Interviewer: The target is a DUF559 domain-containing protein from Caulobacter sp. NIBR1757: MSPPEVLLWSRLKRLRAQGFHFRRQTPFRGYYLDFVCFSRRLVVEVDGGQHAEDEAARHDAVRDAVLRREGFQVLRFWAGTVMGQPSEVMDAIADALARRPALRAPP

The starting binder is a nanobody: QVQLQESGGGLVQAGGSLRLSCAASGRISIINVIGWFRQAPGKEREFVATVRWSDGSTVYADFVKGRFTLSRDNAKNMVYLQMNSLKPEDTAVYYCGASYSHRGIGIAGSYDYWGQGTQVTVSS

In silico complex, binder last:
């Protein structure tokens, strides 16, 4: 994991006390997800975008469309924001979790 | 948690001008780009212009050719699109989009939040 992903994971683990269980580097529908909370169908991705590469962004958009069709919300944060404003990133994630309906526990 | 509200659309004759506004509210402190897209009937959303929050840089689609100008009012969390020398082919619903990322600015799928849109109609 990159440094912003390490930082974000350390913060996401704290949400477990509130009942939100994130998994990291999770295979789903032929993709790998940086972080996912299945009970709320929320995916969090870190964009390492030092190079704003249009090809990578197009691939990400296709993947995100597949995920959205499955009922997931995808939040993608610039790595610089994760490193510089981690508390505000966590607030945005917490807000999204609070707004999403809970699923029944997966089998 | 980011709400975007477009305004300023309307009917205008070819050669005329309109100023579109995008009001951003909610958790906007970590938004990295706000951009304008447009969608004509039967077409996909098309990139128009965007501003990066981090450095204030603007990017315009080629078809704009200096006719449109983005600006921002930091105190009001507003982004404006000044549209001059309007043509009938500019007729579309204009959408404001926002992203926590800063790549893929010309790709609608890269934006996390959208407004409801404002109609621009340019008569010949």
């Amino acid at each position: 994991m990159s440094p912003p992903e390490v930082l974000l994971w350390s913060r996401l683990k704290r949400l477990r006390a509130q009942g939100f269980h994130f998994r990291r580097q999770t295979p789903f529908r032929g993709y790998y997800l940086d972080f996912v909370c299945f009970s709320r169908r929320l995916v969090v991705e870190v964009d390492g975008g030092q190079h704003a590469e249009d090809e990578a962004a197009r691939h990400d958009a296709v993947r995100d469309a597949v995920l959205r069709r499955e009922g997931f919300q995808v939040l993608r944060f610039w790595a610089g924001t994760v490193m510089g404003q981690p508390s505000e990133v966590m607030d945005a994630i917490a807000d999204a979790l609070a707004r999403r309906p809970a699923l029944r526990a997966p089998p | 948690q980011v709400q975007l509200q477009e305004s300023g659309g309307g009917l205008v004759q070819a050669g005329g001008s309109l100023r579109l506004s995008c009001a951003a509210s909610g958790r906007i402190s970590i938004i990295n780009v706000i951009g304008w897209f447009r969608q004509a009937p039967g077409k996909e959303r098309e990139f128009v212009a965007t501003v990066r929050w981090s450095d204030g840089s603007t990017v315009y689609a080629d078809f704009v050719k200096g006719r449109f100008t983005l600006s921002r009012d930091n105190a009001k969390n507003m982004v404006y699109l000044q549209m001059n020398s309007l043509k009938p082919e500019d007729t579309a619903v204009y959408y404001c989009g926002a992203s926590y990322s800063h790549r893929g600015i010309g790709i609608a799928g890269s934006y996390d939040y959208w407004g409801q849109g404002t109609q621009v109609t340019v008569s010949s």

Where does it sit?

Designer: Across the target's strand from Gln73 to Trp78 and the neighbouring helices. In the binder's CDR3, Tyr100 and Ser101 form backbone hydrogen bonds with that strand, and Arg103 makes salt bridges with target Asp47 and Asp60. In CDR1, Ile30 lies against target Phe77, while Arg27 pairs with Asp91 and Asp95. Numbering is sequential along each chain, not an antibody scheme.

All structures and binding effects here are predicted, not measured. Each step is compared with the parent sequence, the best design up to then.

Interviewer: What does S110D do in CDR3?

Designer: Predicted binding is essentially unchanged. Binder Ser110 has no stable contact, and aspartate only brings a negative charge near target Asp64. The parent sequence stays.

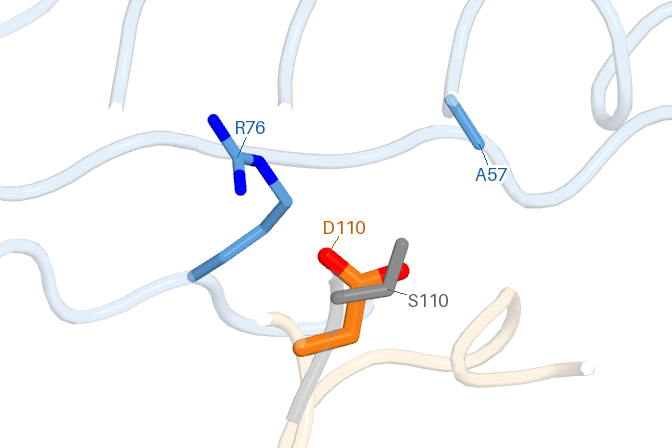
S110D near target Ala57 and Arg76, with the old side chain gray, the new one orange and target residues blue. In every panel, a dashed line is a polar contact in that particular model; some don't hold up in repeat predictions, and the text doesn't count them.

Interviewer: And R27P, Y100G and R103N together?

Designer: A large predicted loss, with no reliable pose. The binder gives up both arginines' salt bridges and the tyrosine ring that rests on target Leu75, Phe77 and Ala92. Any of these could matter, and this step cannot separate them.

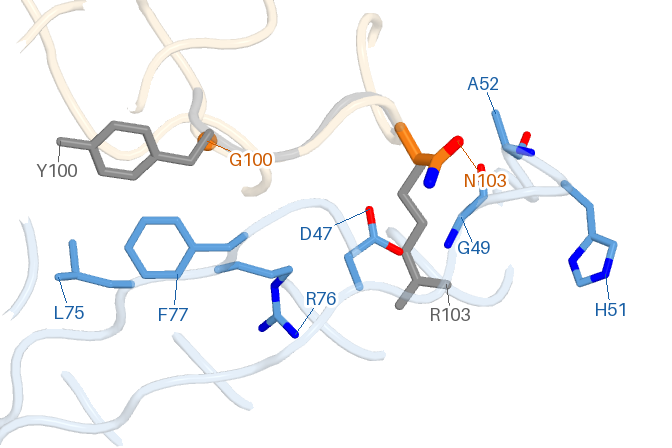
R103N and Y100G laid onto the parent's pose, near target Asp47, Leu75, Arg76 and Phe77.

Interviewer: How about N32Y in CDR1 with R103I?

Designer: The pair gives a predicted loss. Binder Tyr32 still touches target Trp78 but lacks asparagine's hydrogen bond to Thr81. Ile103 packs against target Asp47, Ala57, Asp60 and Arg76 without forming salt bridges, and binder Ser101 loses its backbone bond to Arg76. The missing polar bonds may outweigh the added packing.

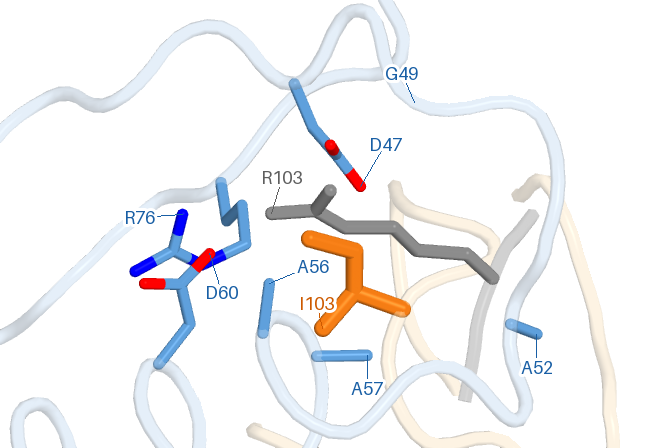
R103I among target Asp47, Ala57, Asp60 and Arg76.

Interviewer: What happens with G104L?

Designer: No appreciable predicted change. Binder Gly104 only grazes target Ala57, whereas leucine reaches Ala57, Asp60, Ala61 and Arg76. Elsewhere, contacts slip, including binder Asn32's hydrogen bond to target Thr81, so the effects may cancel. Glycine stays.

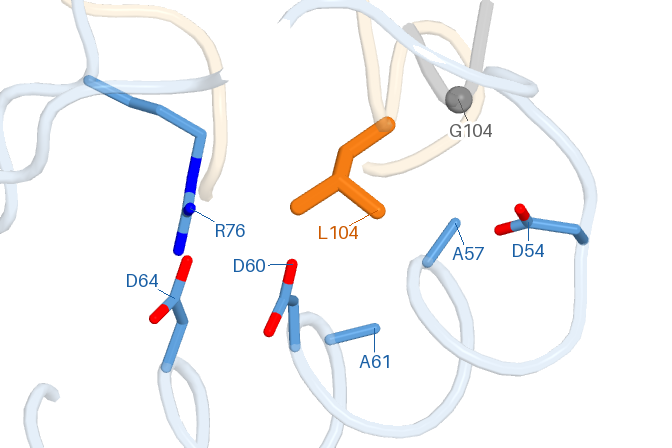
G104L beside target Ala57, Asp60, Ala61 and Arg76.

Interviewer: What about I30L in CDR1?

Designer: That is a predicted loss. Leucine keeps isoleucine's contacts with target Thr81, Gln85, Glu88 and Val89 but misses Phe77. Binder Tyr100 also leaves Leu75, and Ser101 loses its backbone bond to Arg76. A new salt bridge from binder Asp112 to target Arg68 does not compensate. Isoleucine's branching, closer to the backbone, seems to fit better.

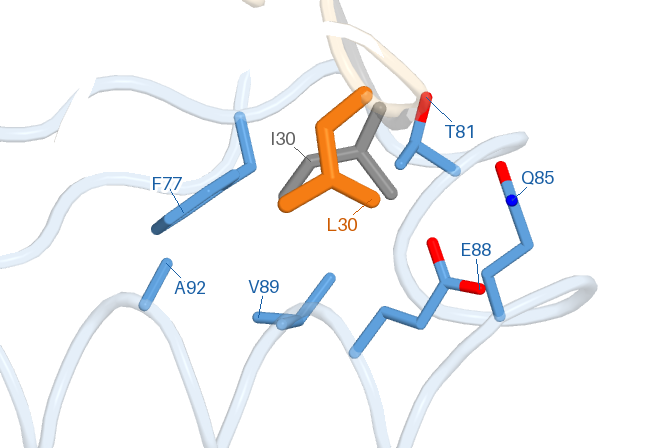
I30L with target Phe77, Thr81, Gln85, Glu88 and Val89.

Interviewer: How does Y100K fare?

Designer: The predicted loss is large, and the binder has no dependable placement. Tyrosine covers a nonpolar patch made of target Leu75, Phe77 and Ala92. Lysine offers a narrow, flexible chain and a charge, probably a poor match for that surface.

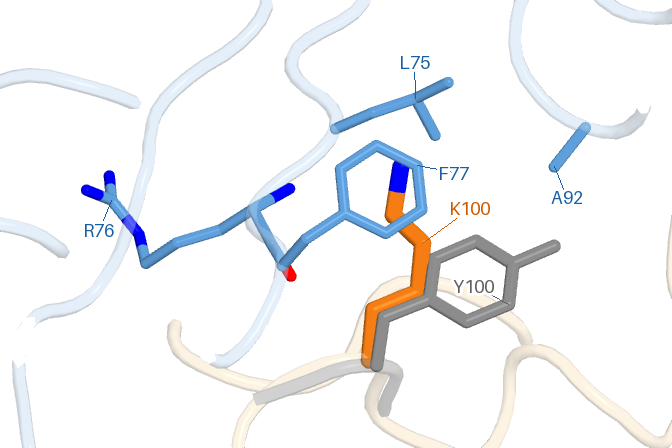
Y100K laid onto the parent's pose, by target Leu75, Phe77 and Ala92.

Interviewer: And Y100P?

Designer: Another large predicted loss, again without a trustworthy pose. Proline is nonpolar, but its small ring cannot reach as far as tyrosine's, and it constrains the backbone where the binder meets target Trp78. Being nonpolar is apparently insufficient.

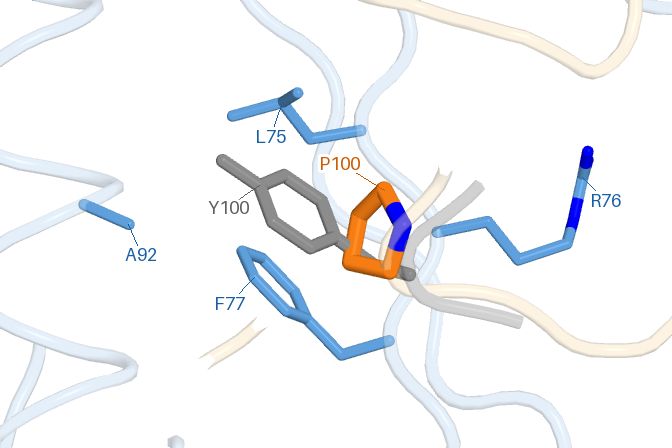
Y100P near target Leu75, Arg76, Phe77 and Ala92.

Interviewer: What does Y100R give?

Designer: It also gives a large predicted loss and an uncertain pose. Arginine is long and has a flat end, but that end is charged. I infer that the patch around target Phe77 prefers a broad, uncharged ring.

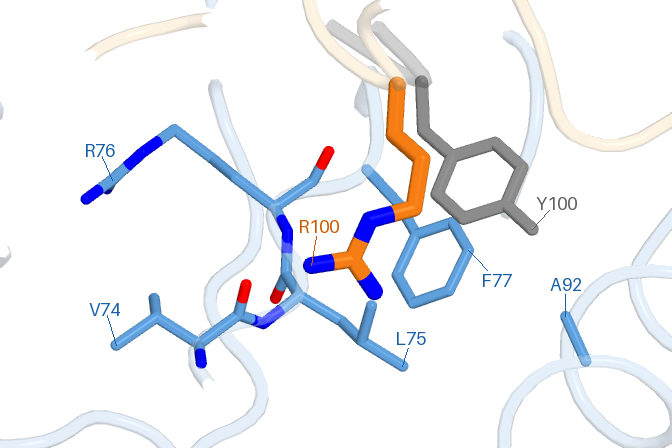
Y100R laid onto the parent's pose, by target Leu75, Phe77 and Ala92.

Interviewer: Further along CDR3, what about G109D?

Designer: The prediction is about level. Binder Gly109 brushes target Asp64 and Arg68. With aspartate there, a hydrogen bond to Arg68 appears, but it uses the binder's backbone, and the new charge forms no salt bridge. The substitution is not kept.

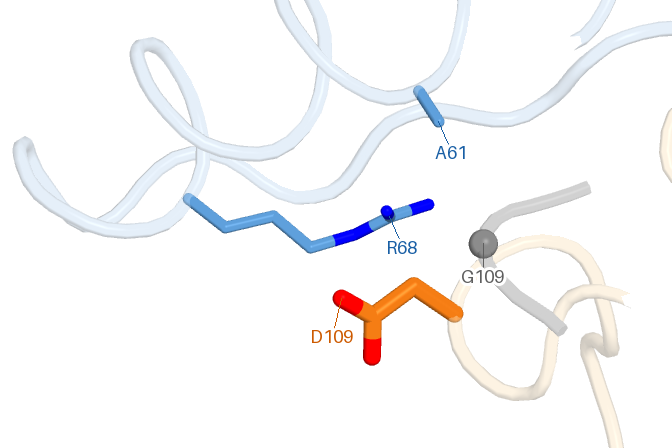
G109D near target Ala61 and Arg68.

Interviewer: Take Y100H, S101K and D112E together.

Designer: They bring a large predicted loss, with no credible pose. Histidine is smaller and more polar than tyrosine. Lysine replaces the compact serine that bonds to target Asp47 and puts a positive charge near Arg76. Binder Asp112 has only marginal contact to begin with. The earlier steps make position 100 a suspect, though nothing is isolated here.

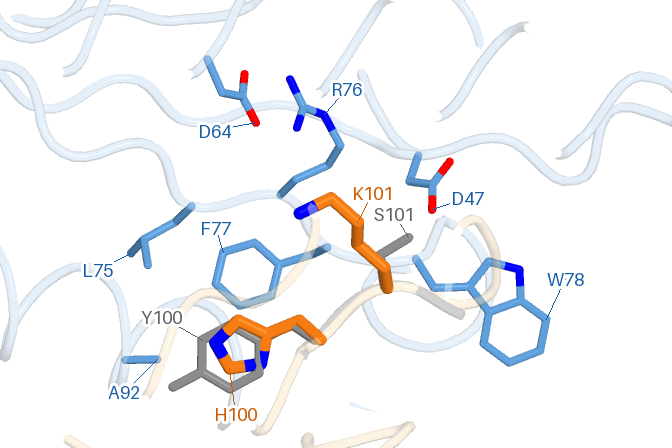
Y100H and S101K with target Asp47, Arg76, Phe77 and Trp78.

Interviewer: What comes of H102L with D112L?

Designer: A predicted gain, so this becomes the parent sequence. Binder Leu102 stays against target Trp78, giving up histidine's hydrogen bond to it and the contact with Gly49. Leu112 packs on target Leu75, which aspartate hardly reached. Meanwhile, binder Tyr100 loses Leu75 and Ile30 loses Val89. Matching nonpolar side chains to nonpolar partners may help, but the credit belongs to the pair.

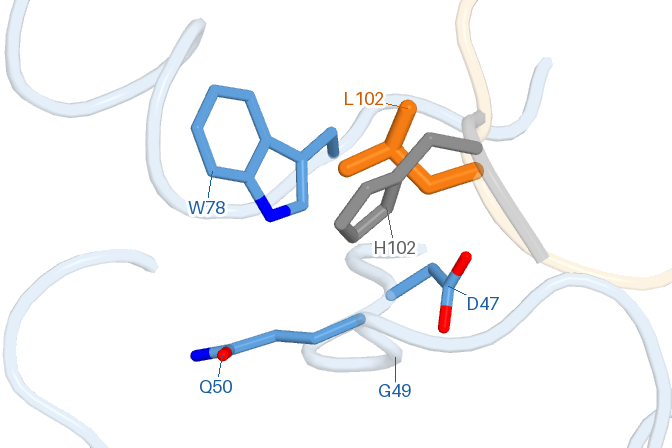
H102L beside target Gly49, Gln50 and Trp78.

Interviewer: What does S110M do on that background?

Designer: It yields a predicted gain and is carried forward. Where serine makes no lasting contact, methionine reaches target Asp60, Ala61 and Arg76. Its flexible, uncharged chain probably fills space between helix and strand, which the shorter aspartate did not do.

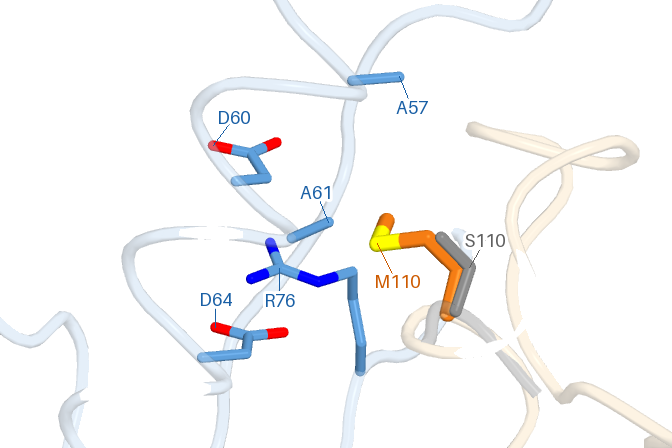
S110M among target Asp60, Ala61, Asp64 and Arg76.

Interviewer: How do S101D, I107L and G109Y fare together?

Designer: The result is a large predicted loss. Binder Asp101 gains a salt bridge to target Arg76, but trades serine's hydrogen bond with Asp47 for a like charge beside it. Leu107 loses isoleucine's packing on target Ala57 and Arg58. Tyr109 settles against Ala61, Asp64 and Arg68, while binder Met110 loses Asp60 and Ala61. Repulsion and disturbed packing are both plausible causes.

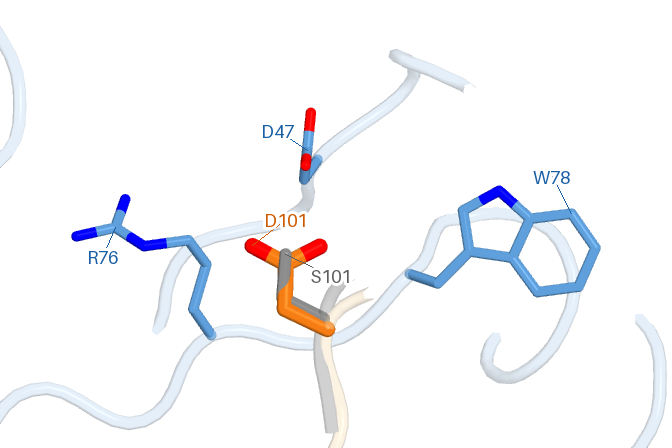
S101D with target Asp47, Arg76 and Trp78.

Interviewer: And M110R alone?

Designer: A large predicted loss. Arginine forms salt bridges with target Asp47 and Asp60, but it sits close to the positive Arg76 and gives up methionine's packing. Binder Arg103 already pairs with those aspartates, so a second arginine may crowd the site with charge.

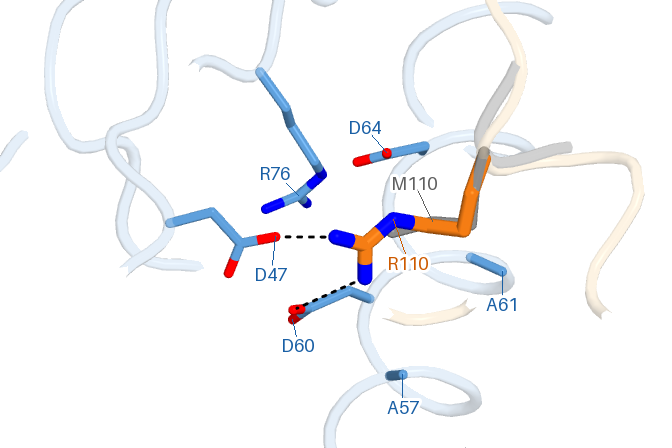
M110R among target Asp47, Asp60, Ala61 and Arg76.

Interviewer: What about L102P?

Designer: Predicted binding holds about steady. Proline rests on target Trp78 as leucine does, which suggests that a compact nonpolar side chain is enough here. The parent sequence keeps leucine.

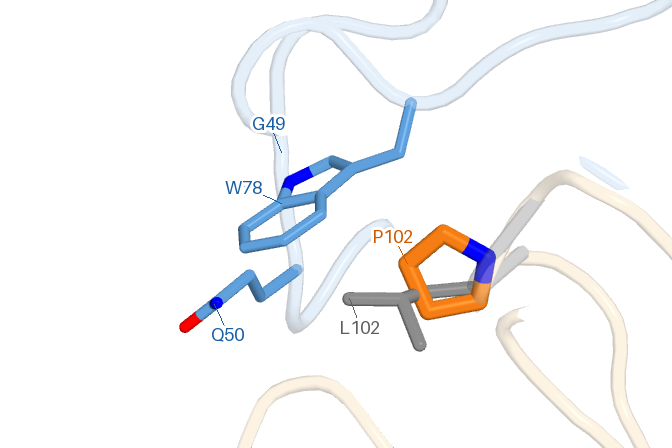
L102P beside target Gly49, Gln50 and Trp78.

Interviewer: How does Y100P do in the current parent sequence?

Designer: It is a large predicted loss here too, although this time there is a pose. Binder Pro100 keeps the backbone hydrogen bond with target Trp78 and touches Phe77, but misses Ala92. Binder Ile30 loses Gln85, and Ile107 shifts from Arg58 to Ala61. Since the backbone bond survives, tyrosine's side chain itself seems important.

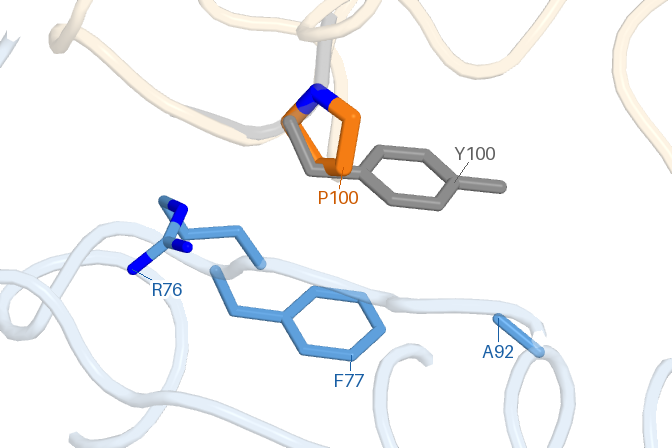
Y100P with target Arg76, Phe77 and Ala92.

Interviewer: What do R103Y, I105P and L112S give?

Designer: Together they give a predicted gain and form the new parent sequence. Binder Tyr103 forgoes arginine's salt bridges but removes a positive charge from beside target Arg76. It packs on Asp47, Ala52, Ala57, Asp60 and Arg76, and hydrogen-bonds to Asp60 and the backbone of Ala56 and Ala57. Isoleucine here offered packing without such bonds.

Binder Ser112 swaps packing on target Leu75 for a hydrogen bond to Val74's backbone. Binder Tyr113 now covers Leu75, and Ser101 reaches Phe77. Position 105 has no stable contact before or after, so any effect of proline is probably on loop shape. The individual contributions remain unresolved.

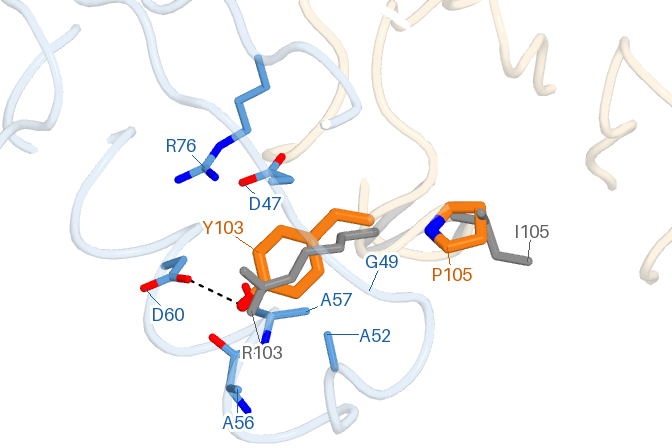
R103Y and I105P near target Asp47, Ala56, Ala57, Asp60 and Arg76.

Interviewer: And S29Y, Y100S and I107F?

Designer: The predicted loss is large, and no convincing pose emerges. Binder Ser29 only skims target Gln85 and Glu88, and Ile107 lies against Ala57 and Arg58, so bulky rings might fit poorly at either. Serine at 100 removes the ring from target Phe77 and Ala92. That matches earlier losses, though the other substitutions may contribute.

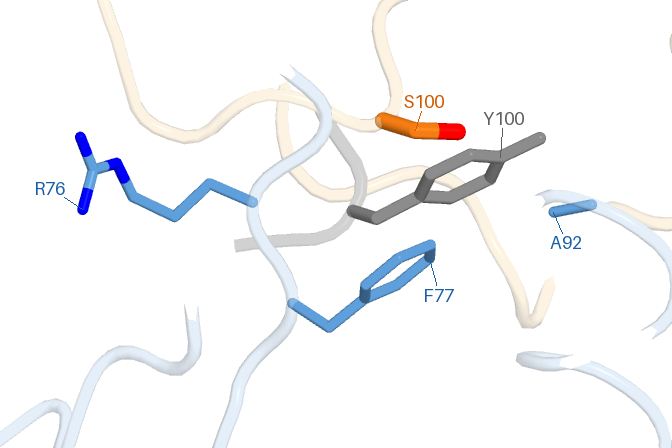
Y100S near target Arg76, Phe77 and Ala92.

Interviewer: Which design comes out best overall?

Designer: The one carrying H102L, R103Y, I105P, S110M and D112S, the last reached by way of leucine. It shows a large predicted gain over the start, with a confidently modelled interface: QVQLQESGGGLVQAGGSLRLSCAASGRISIINVIGWFRQAPGKEREFVATVRWSDGSTVYADFVKGRFTLSRDNAKNMVYLQMNSLKPEDTAVYYCGASYSLYGPGIAGMYSYWGQGTQVTVSS

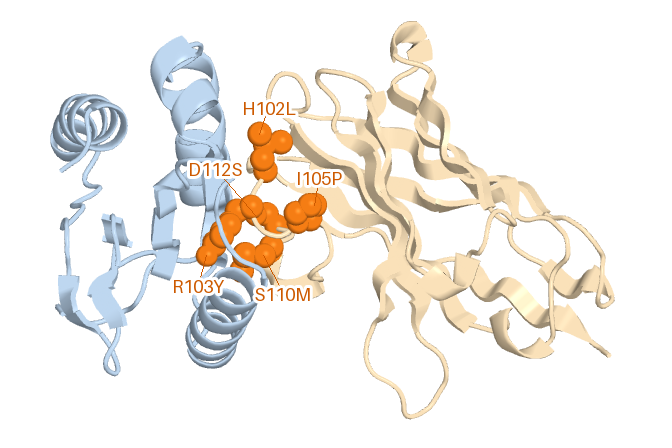
The whole final complex, with the target pale blue, the binder pale orange and side chains that differ from the start as orange spheres.

Interviewer: So what does this target want from a binder?

Designer: The predictions favor a CDR3 bonded to the backbone of target Arg76 and Trp78. Binder Tyr100 should stay over Phe77 and Ala92, since every variant replacing it shows a large predicted loss. Ser101 supplies a small hydrogen-bonding partner for Asp47, and in CDR1, isoleucine at 30 reaches Phe77 where leucine does not. The binder's Arg27 salt bridges and Asn32 hydrogen bond persist, though neither position is varied alone.

Around target Asp60 and Arg76, the predictions favor uncharged side chains that fill space: methionine at binder position 110 and, with less certain credit, a hydrogen-bonding tyrosine at 103. Leucine or proline at 102 suits target Trp78, and serine at 112 can bond to the strand's backbone.

They disfavor charged or small residues at 100, arginine at 110 and possibly charge at 101. Opposite charges sit close together on this target, so a new salt bridge can bring repulsion with it, and extra contacts may achieve nothing if they displace existing ones.